Editing a minibinder against a rhodanese domain-containing protein

The target is a rhodanese domain-containing protein from Deferribacterales, or possibly one domain of it.

Target sequence: MSCEPGQVLNADGGGRRNSSIISAADFVKLQPETIQVIDIRTKNDFSKDGLKGAVNIFLHDIVNEADKIDKSRPVYVYCANGSKGSIAVMVLRDLGFEVYNIDGGLNAFKEAGII

Starting binder sequence: MRRELKERLERLIEAGKLEEVLEAIREAPDVPIKFILGIIRDAMRKAKSDEMRKLIKEIRKELLKIFVP

Folding the sequences together gives this model.
Amino acid sequence: MSCEPGQVLNADGGGRRNSSIISAADFVKLQPETIQVIDIRTKNDFSKDGLKGAVNIFLHDIVNEADKIDKSRPVYVYCANGSKGSIAVMVLRDLGFEVYNIDGGLNAFKEAGII
Amino acid sequence: MRRELKERLERLIEAGKLEEVLEAIREAPDVPIKFILGIIRDAMRKAKSDEMRKLIKEIRKELLKIFVP
Repeated sequence: MSCEPGQVLNADGGGRRNSSIISAADFVKLQPETIQVIDIRTKNDFSKDGLKGAVNIFLHDIVNEADKIDKSRPVYVYCANGSKGSIAVMVLRDLGFEVYNIDGGLNAFKEAGII
Repeated sequence: MRRELKERLERLIEAGKLEEVLEAIREAPDVPIKFILGIIRDAMRKAKSDEMRKLIKEIRKELLKIFVP
């Protein structure tokens, strides 16, 4: 439990927490069955190199397609470099989801050699 | 100002006037998208026809294009 995102976000000391973002390194430690992963890029981008197990929902459609997302499990969103994921987090949190943006997006996984 | 925008958007959505809704949103660039999404979510909850639900889905998609082109 000590390395899980929720525990990091609750660290003592009273410092500011960034609860809307998870590092690529912390994301890969999560149990796949306990989360949902959404690729918010275009269908074409997803078909080329989308993460295995991810569901593709293009950012512009994400509010209209939110009924495809299970509210009982944390949601992790990613785009190519992480810049558009913050909007996805904001709109999905407004709809009542527990959601995080993967810092650096798909590129962070590629830079780390994880994919 | 936000109350006036809310009332205007509610009126325009009820009247089915998609382009006027989008114009009103574009005229208020400093209003947080979360506030506008709340108005639209309330409109979807109250919608009583498939025509209205289709209109609101289009507003949602066009809204995100305005904020994240």

All structures and binding effects here are model predictions, and experiments might show something different.

Step 1. We begin with L64R, in the binder's fourth helix. The starting design, our first incumbent, has no reliable placement on the target, so we cannot say what L64 touches. Computed binding goes down. The variant cannot be placed either, leaving no contacts to explain the cost of trading a hydrophobic side chain for a charged one.

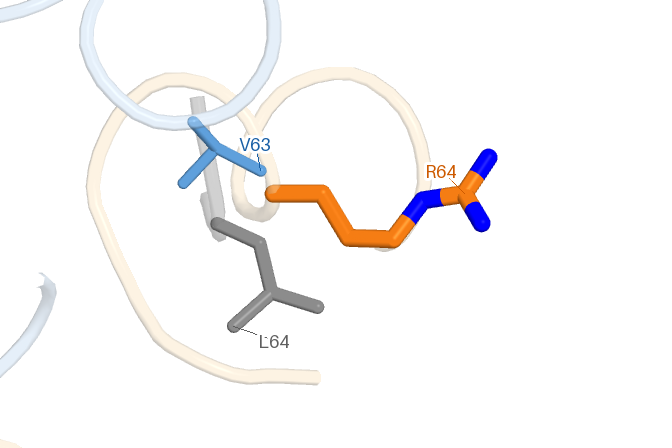
L64R near target V63, with the old binder laid onto the new pose; in close-ups the old side chain is gray, the new one orange and target residues blue. The close-ups each come from a single predicted structure, whose polar contacts are dashed; a bond that most other predictions lack is treated as absent in the text.

Step 2. Now take two edits together: R41F in the third helix and V68L in the binder's tail. Neither old residue has a known partner. The pair lowers computed binding. The pose remains uncertain, and we cannot separate the effects of the two edits.

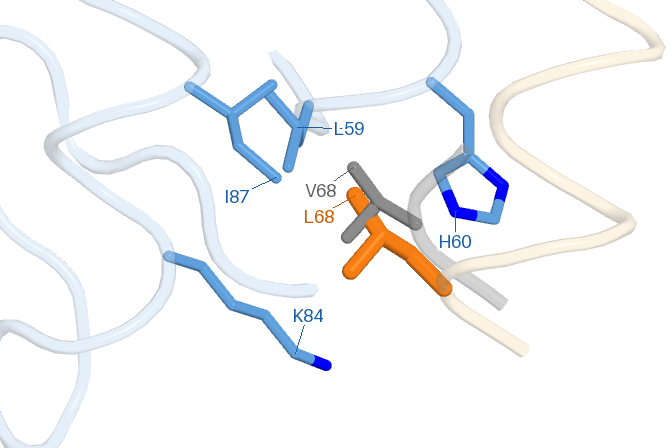
V68L with target L59, H60, K84 and I87.

Step 3. R41K keeps a positive charge in the third helix, while K65I removes one from the fourth. Again, the old contacts are unknown. Down goes computed binding, with no dependable pose and no way to tell which edit is responsible.

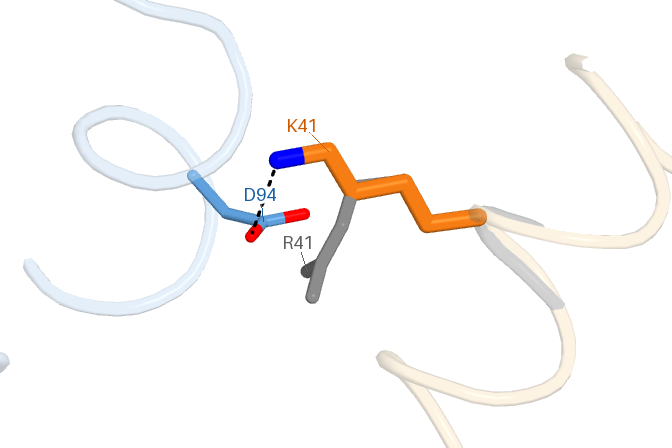
R41K near target D94, with the old binder laid onto the new pose.

Step 4. L37G strips the side chain from a third-helix leucine whose partners we cannot yet assign. Computed binding falls. The binder is still unplaced, but glycine offers little hydrophobic surface and tends to loosen helices, and either could matter.

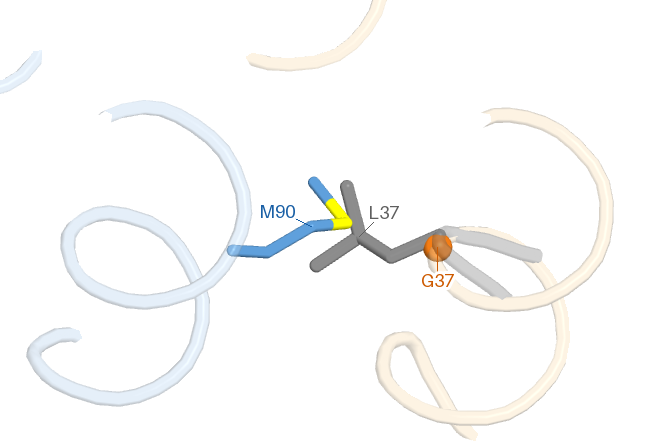
L37G near target M90, with the old binder laid onto the new pose.

Step 5. In the second helix, L22V shortens another leucine with no assignable contacts. Computed binding stays about level. No clear pose emerges, and the incumbent stays.

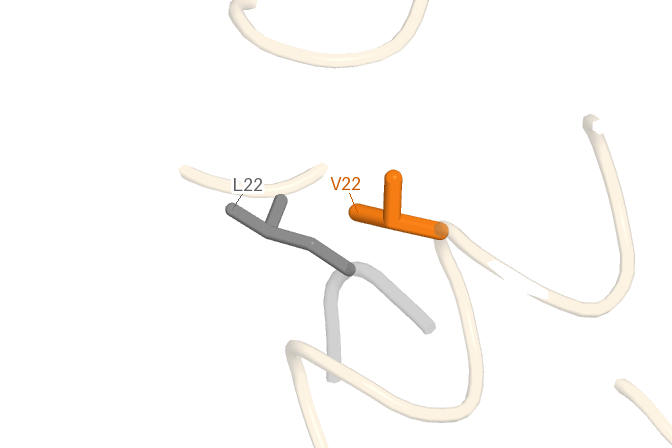
L22V, with no target residue close enough to be drawn.

Step 6. V68Y puts a large aromatic ring in the tail, replacing a valine whose contacts are still undefined. There is little change in computed binding. With both designs poorly placed, this says little about the room around that position.

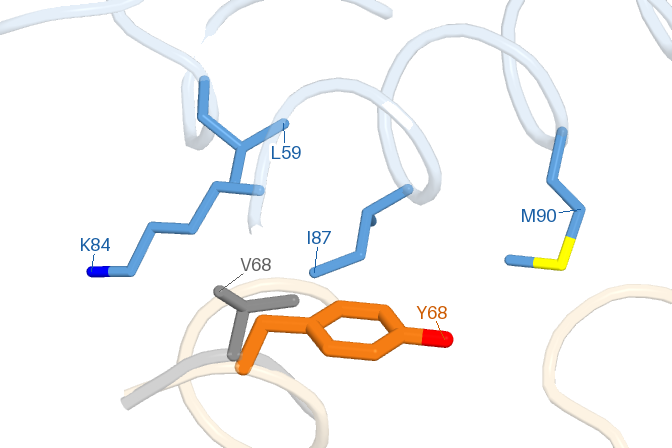
V68Y with target L59, K84, I87 and M90.

Step 7. K34P introduces a proline early in the third helix, and L64A trims the fourth. We have no trustworthy contacts for either original residue. Together they take computed binding down, and the pose stays unresolved. Proline could disturb the helix and alanine gives up hydrophobic surface, but neither effect is isolated.

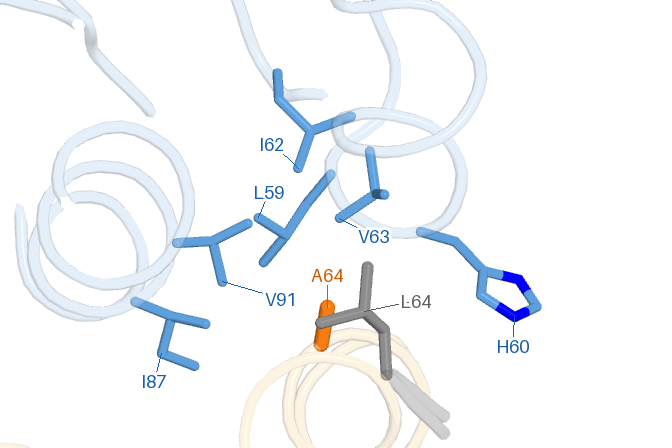
L64A with target L59, H60, I62, V63, I87 and V91.

Step 8. K34I, on its own, makes that same lysine hydrophobic, its partners still unknown. The result is a drop in computed binding. The variant finds no convincing pose, so contacts cannot tell us why.

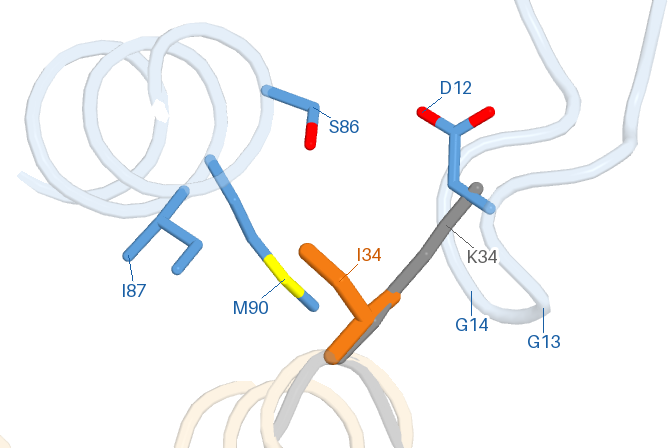
K34I near target residues including S86, I87 and M90, with the old binder laid onto the new pose.

Step 9. R60Y exchanges a fourth-helix arginine, also without known partners, for tyrosine. Computed binding goes up sharply. The binder now has a well-defined pose, with Y60 resting against the target's V63 and V91. A broad ring probably covers these hydrophobic valines better than a flexible, charged arginine can. We carry R60Y forward in the new incumbent.

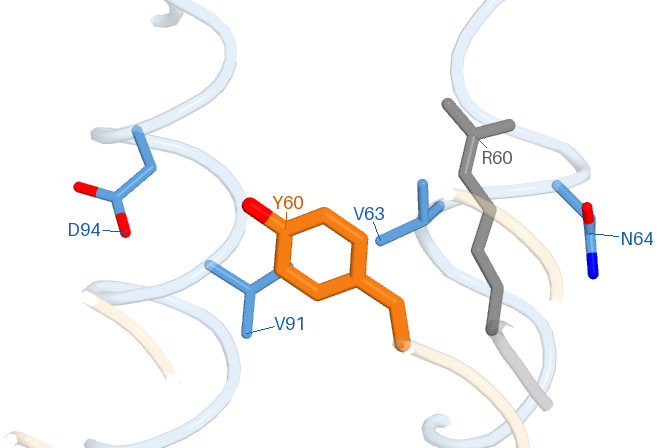
R60Y with target V63, N64, V91 and D94.

Step 10. One helical turn along, we try L64Y. In the incumbent, binder L64 lies against target H60. Computed binding plunges, and the defined pose is lost. The likely reason is that tyrosine is too bulky or too polar for the space leucine occupies. What suits one position need not suit its neighbour.

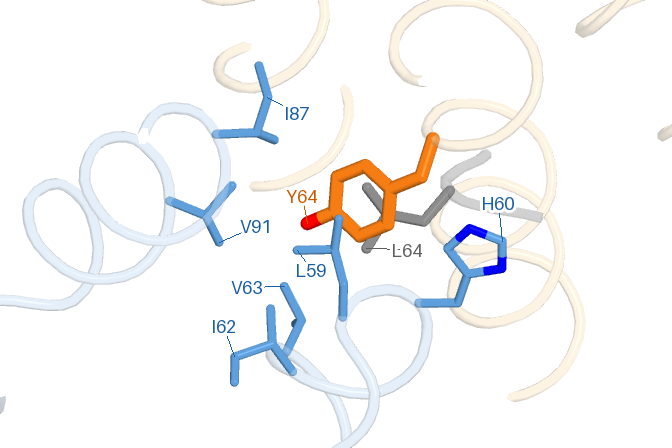
L64Y with target L59, H60, I62, V63, I87 and V91.

Step 11. R41A and L64A cut back two interface side chains at once. Binder R41 touches target D94, and binder L64 touches target H60. We see a large fall in computed binding. The variant has no reliable placement. Losing a positive charge beside an aspartate could hurt, as could losing leucine's hydrophobic surface, and this step cannot apportion the loss.

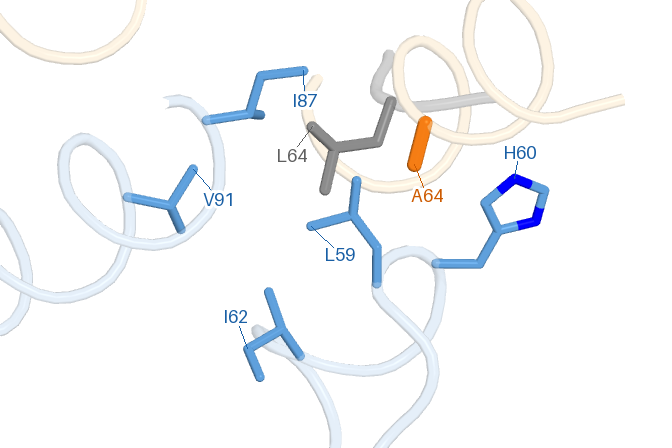
L64A with target L59, H60, I62, I87 and V91.

Step 12. K34E reverses the charge of a lysine that leans on target M90, and L64M replaces the leucine beside target H60. Computed binding goes down steeply. Yet binder E34 still touches M90, and binder M64 reaches the target's L59 and I87 as well as H60. These contacts do not explain the decline, and either edit could be behind it.

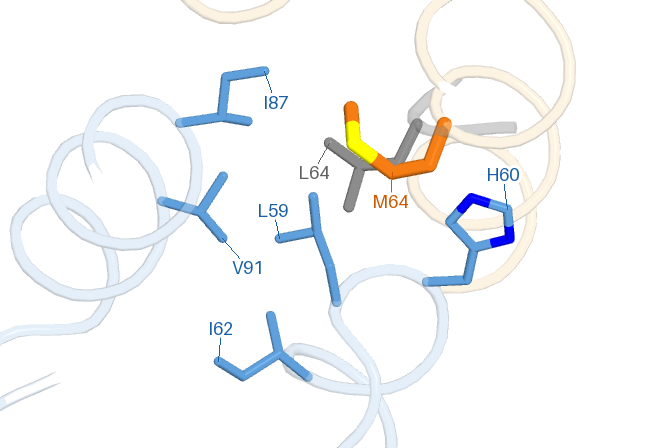
L64M with target L59, H60, I62, I87 and V91.

Step 13. V21A sits in the second helix and P29L in the loop after it. Neither old residue makes lasting contact with the target. Up goes computed binding. The new residues make no lasting contact either, so the effect is presumably indirect, perhaps through the binder's own packing or loop shape. We cannot credit one edit over the other. Both join R60Y in the new incumbent.

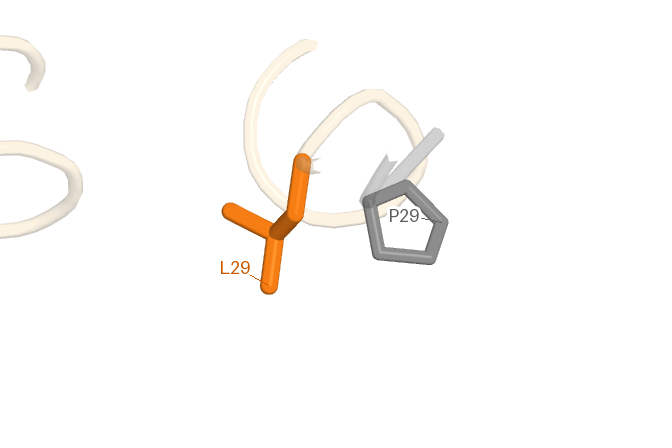
P29L, with no target residue close enough to be drawn.

Step 14. L37Y and V68F bring in aromatic rings. Binder L37 lies across the target's M90 and V91. Binder V68 nestles among the target's L59, K84 and I87, and makes a backbone hydrogen bond to target H60. Computed binding drops a long way, and the pose becomes uncertain. Crowding at either site is plausible. The neutral V68Y of step 6 does not settle which, since that binder had no defined pose to lose.

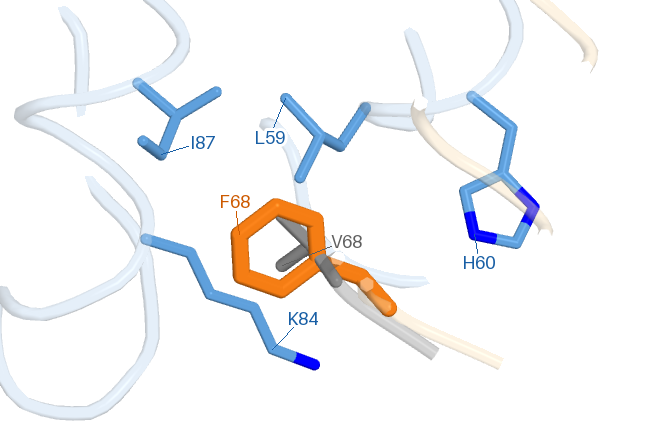
V68F with target L59, H60, K84 and I87.

Step 15. Next come L37M, at the leucine covering the target's M90 and V91, and K57R, at a fourth-helix lysine touching target V63. The pair sends computed binding far down. Both new residues keep those partners, but the pose shifts: binder Y60 gains a hydrogen bond to target D94, and binder L64 picks up target V91. The shifted arrangement may fit less well overall, though the contacts do not show why or which edit moves it.

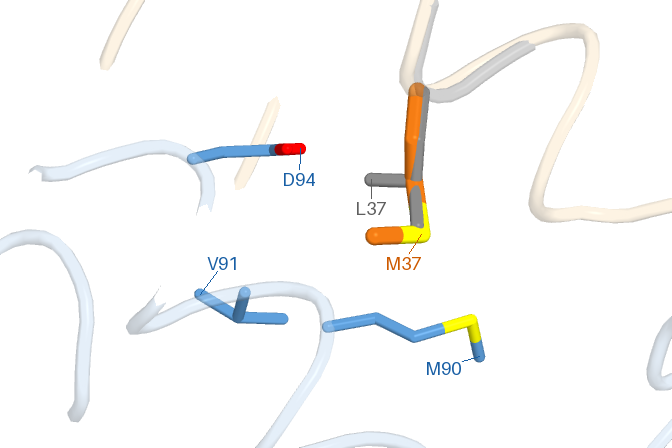
L37M with target M90, V91 and D94, with the old binder laid onto the new pose.

Step 16. I40L and L63A alter the third and fourth helices, at residues with no persistent target contact. Computed binding holds roughly steady. The replacements also stay clear of the target, although binder L37 loses target M90 and binder Y60 loses target V91. The interface seems able to absorb this adjustment, and we keep the incumbent.

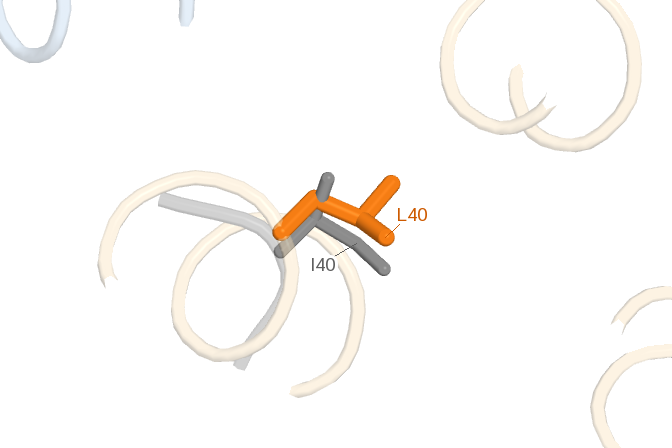
I40L, with no target residue close enough to be drawn.

Step 17. L64T puts a small, polar, branched residue in place of the leucine against target H60. This brings a steep decline in computed binding. Binder T64 touches the target's L59 and H60, binder Y60 now contacts and hydrogen-bonds to target D94, and binder K61 reaches target V63. Meanwhile, binder L37 lets go of target V91, and binder K57 and Y60 both leave target V63. The new contacts apparently cannot make up for that lost hydrophobic cover. With tyrosine also failing here, leucine's particular size and nonpolar shape seem to matter.

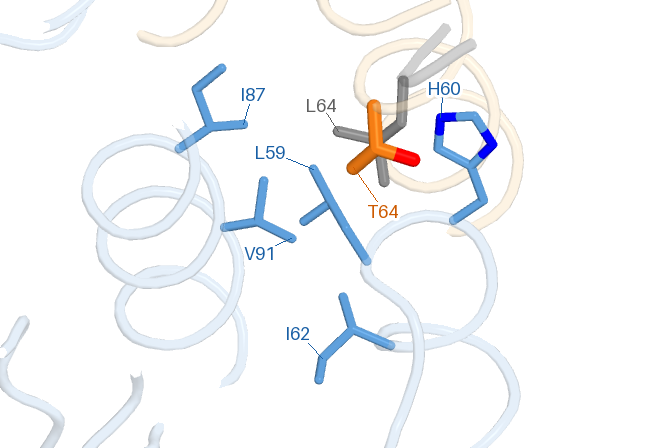
L64T with target L59, H60, I62, I87 and V91.

Step 18. R45K changes a third-helix arginine that only grazes target D94. Computed binding is essentially unmoved. The lysine makes no persistent target contact, which suggests the arginine's glancing one contributes little. The incumbent stays.

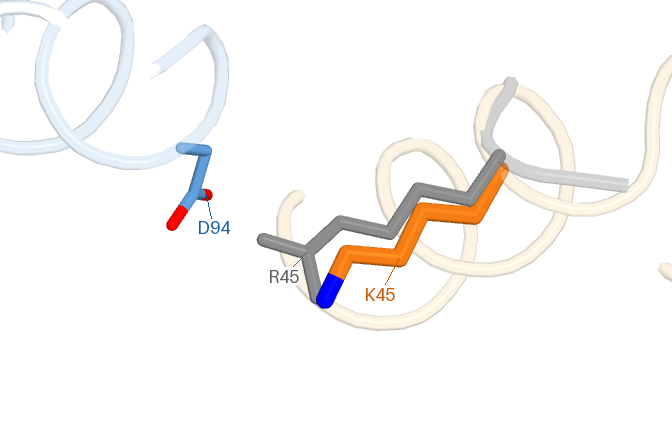
R45K with target D94.

Step 19. K57Y places a ring where the binder's lysine lies against target V63. Computed binding goes down heavily, and the binder loses its defined pose. Lysine's slender, flexible chain may fit beside that valine in a way a rigid ring cannot, though we have no dependable new contacts to check this against.

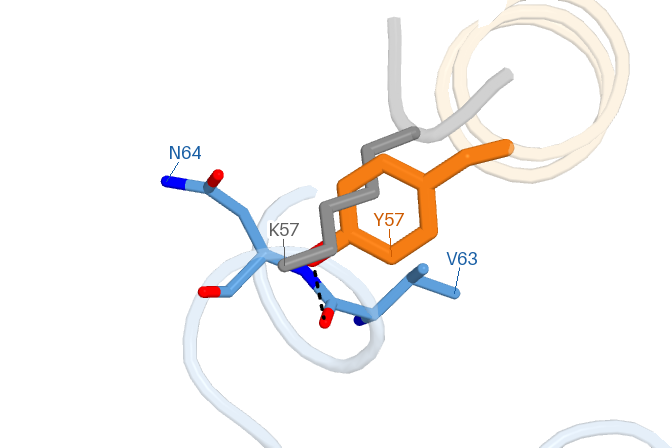
K57Y with target V63 and N64.

The best design overall is the incumbent from step 13, carrying V21A, P29L and R60Y. Its computed binding is far above that of the start, and its interface is predicted with confidence.

Final binder sequence: MRRELKERLERLIEAGKLEEALEAIREALDVPIKFILGIIRDAMRKAKSDEMRKLIKEIYKELLKIFVP

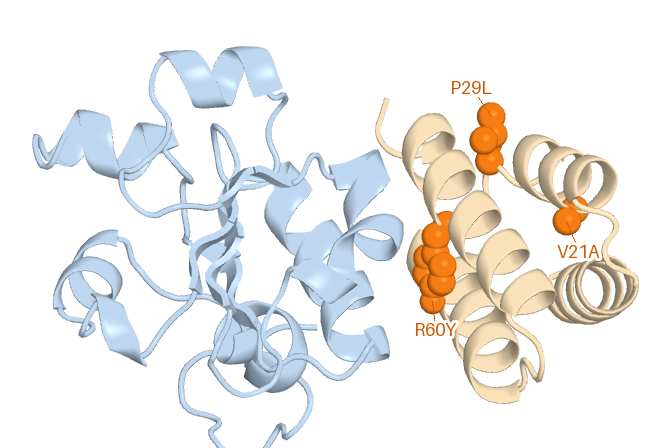
The whole final complex, with the target pale blue, the binder pale orange and the side chains that differ from the start as orange spheres.

So what does this target want? The predictions favor covering its hydrophobic helical surface, around L59, V63, I87, M90 and V91, with the binder's third and fourth helices and tail. The clearest preferences are tyrosine at binder position 60, spanning the target's V63 and V91, and leucine at binder position 64, against target H60. They also favor keeping binder L37 over the target's M90 and V91, and a compact valine at binder position 68, with its backbone hydrogen bond to target H60. The evidence for that valine is weaker, because in a well-placed binder it is only changed alongside another edit.

Long, positively charged binder side chains complete the modelled interface. R41 forms a salt bridge with target D94, and K61 forms one with target D61. K57 lies against target V63, K65 against target H60, and K34 against target M90. Binder K34 also sits near the like charge of target R16, yet no variant that replaces it improves computed binding.

The predictions argue against tyrosine at binder position 57, against tyrosine, threonine or arginine at 64, and against glycine at 37. They also disfavor enlarging binder positions 37 and 68 to aromatics together. Extra contacts are a poor guide when they come with a shifted pose or lost hydrophobic cover. What the predictions favor is keeping that fit intact, while exploring positions away from the interface, where edits can also raise computed binding.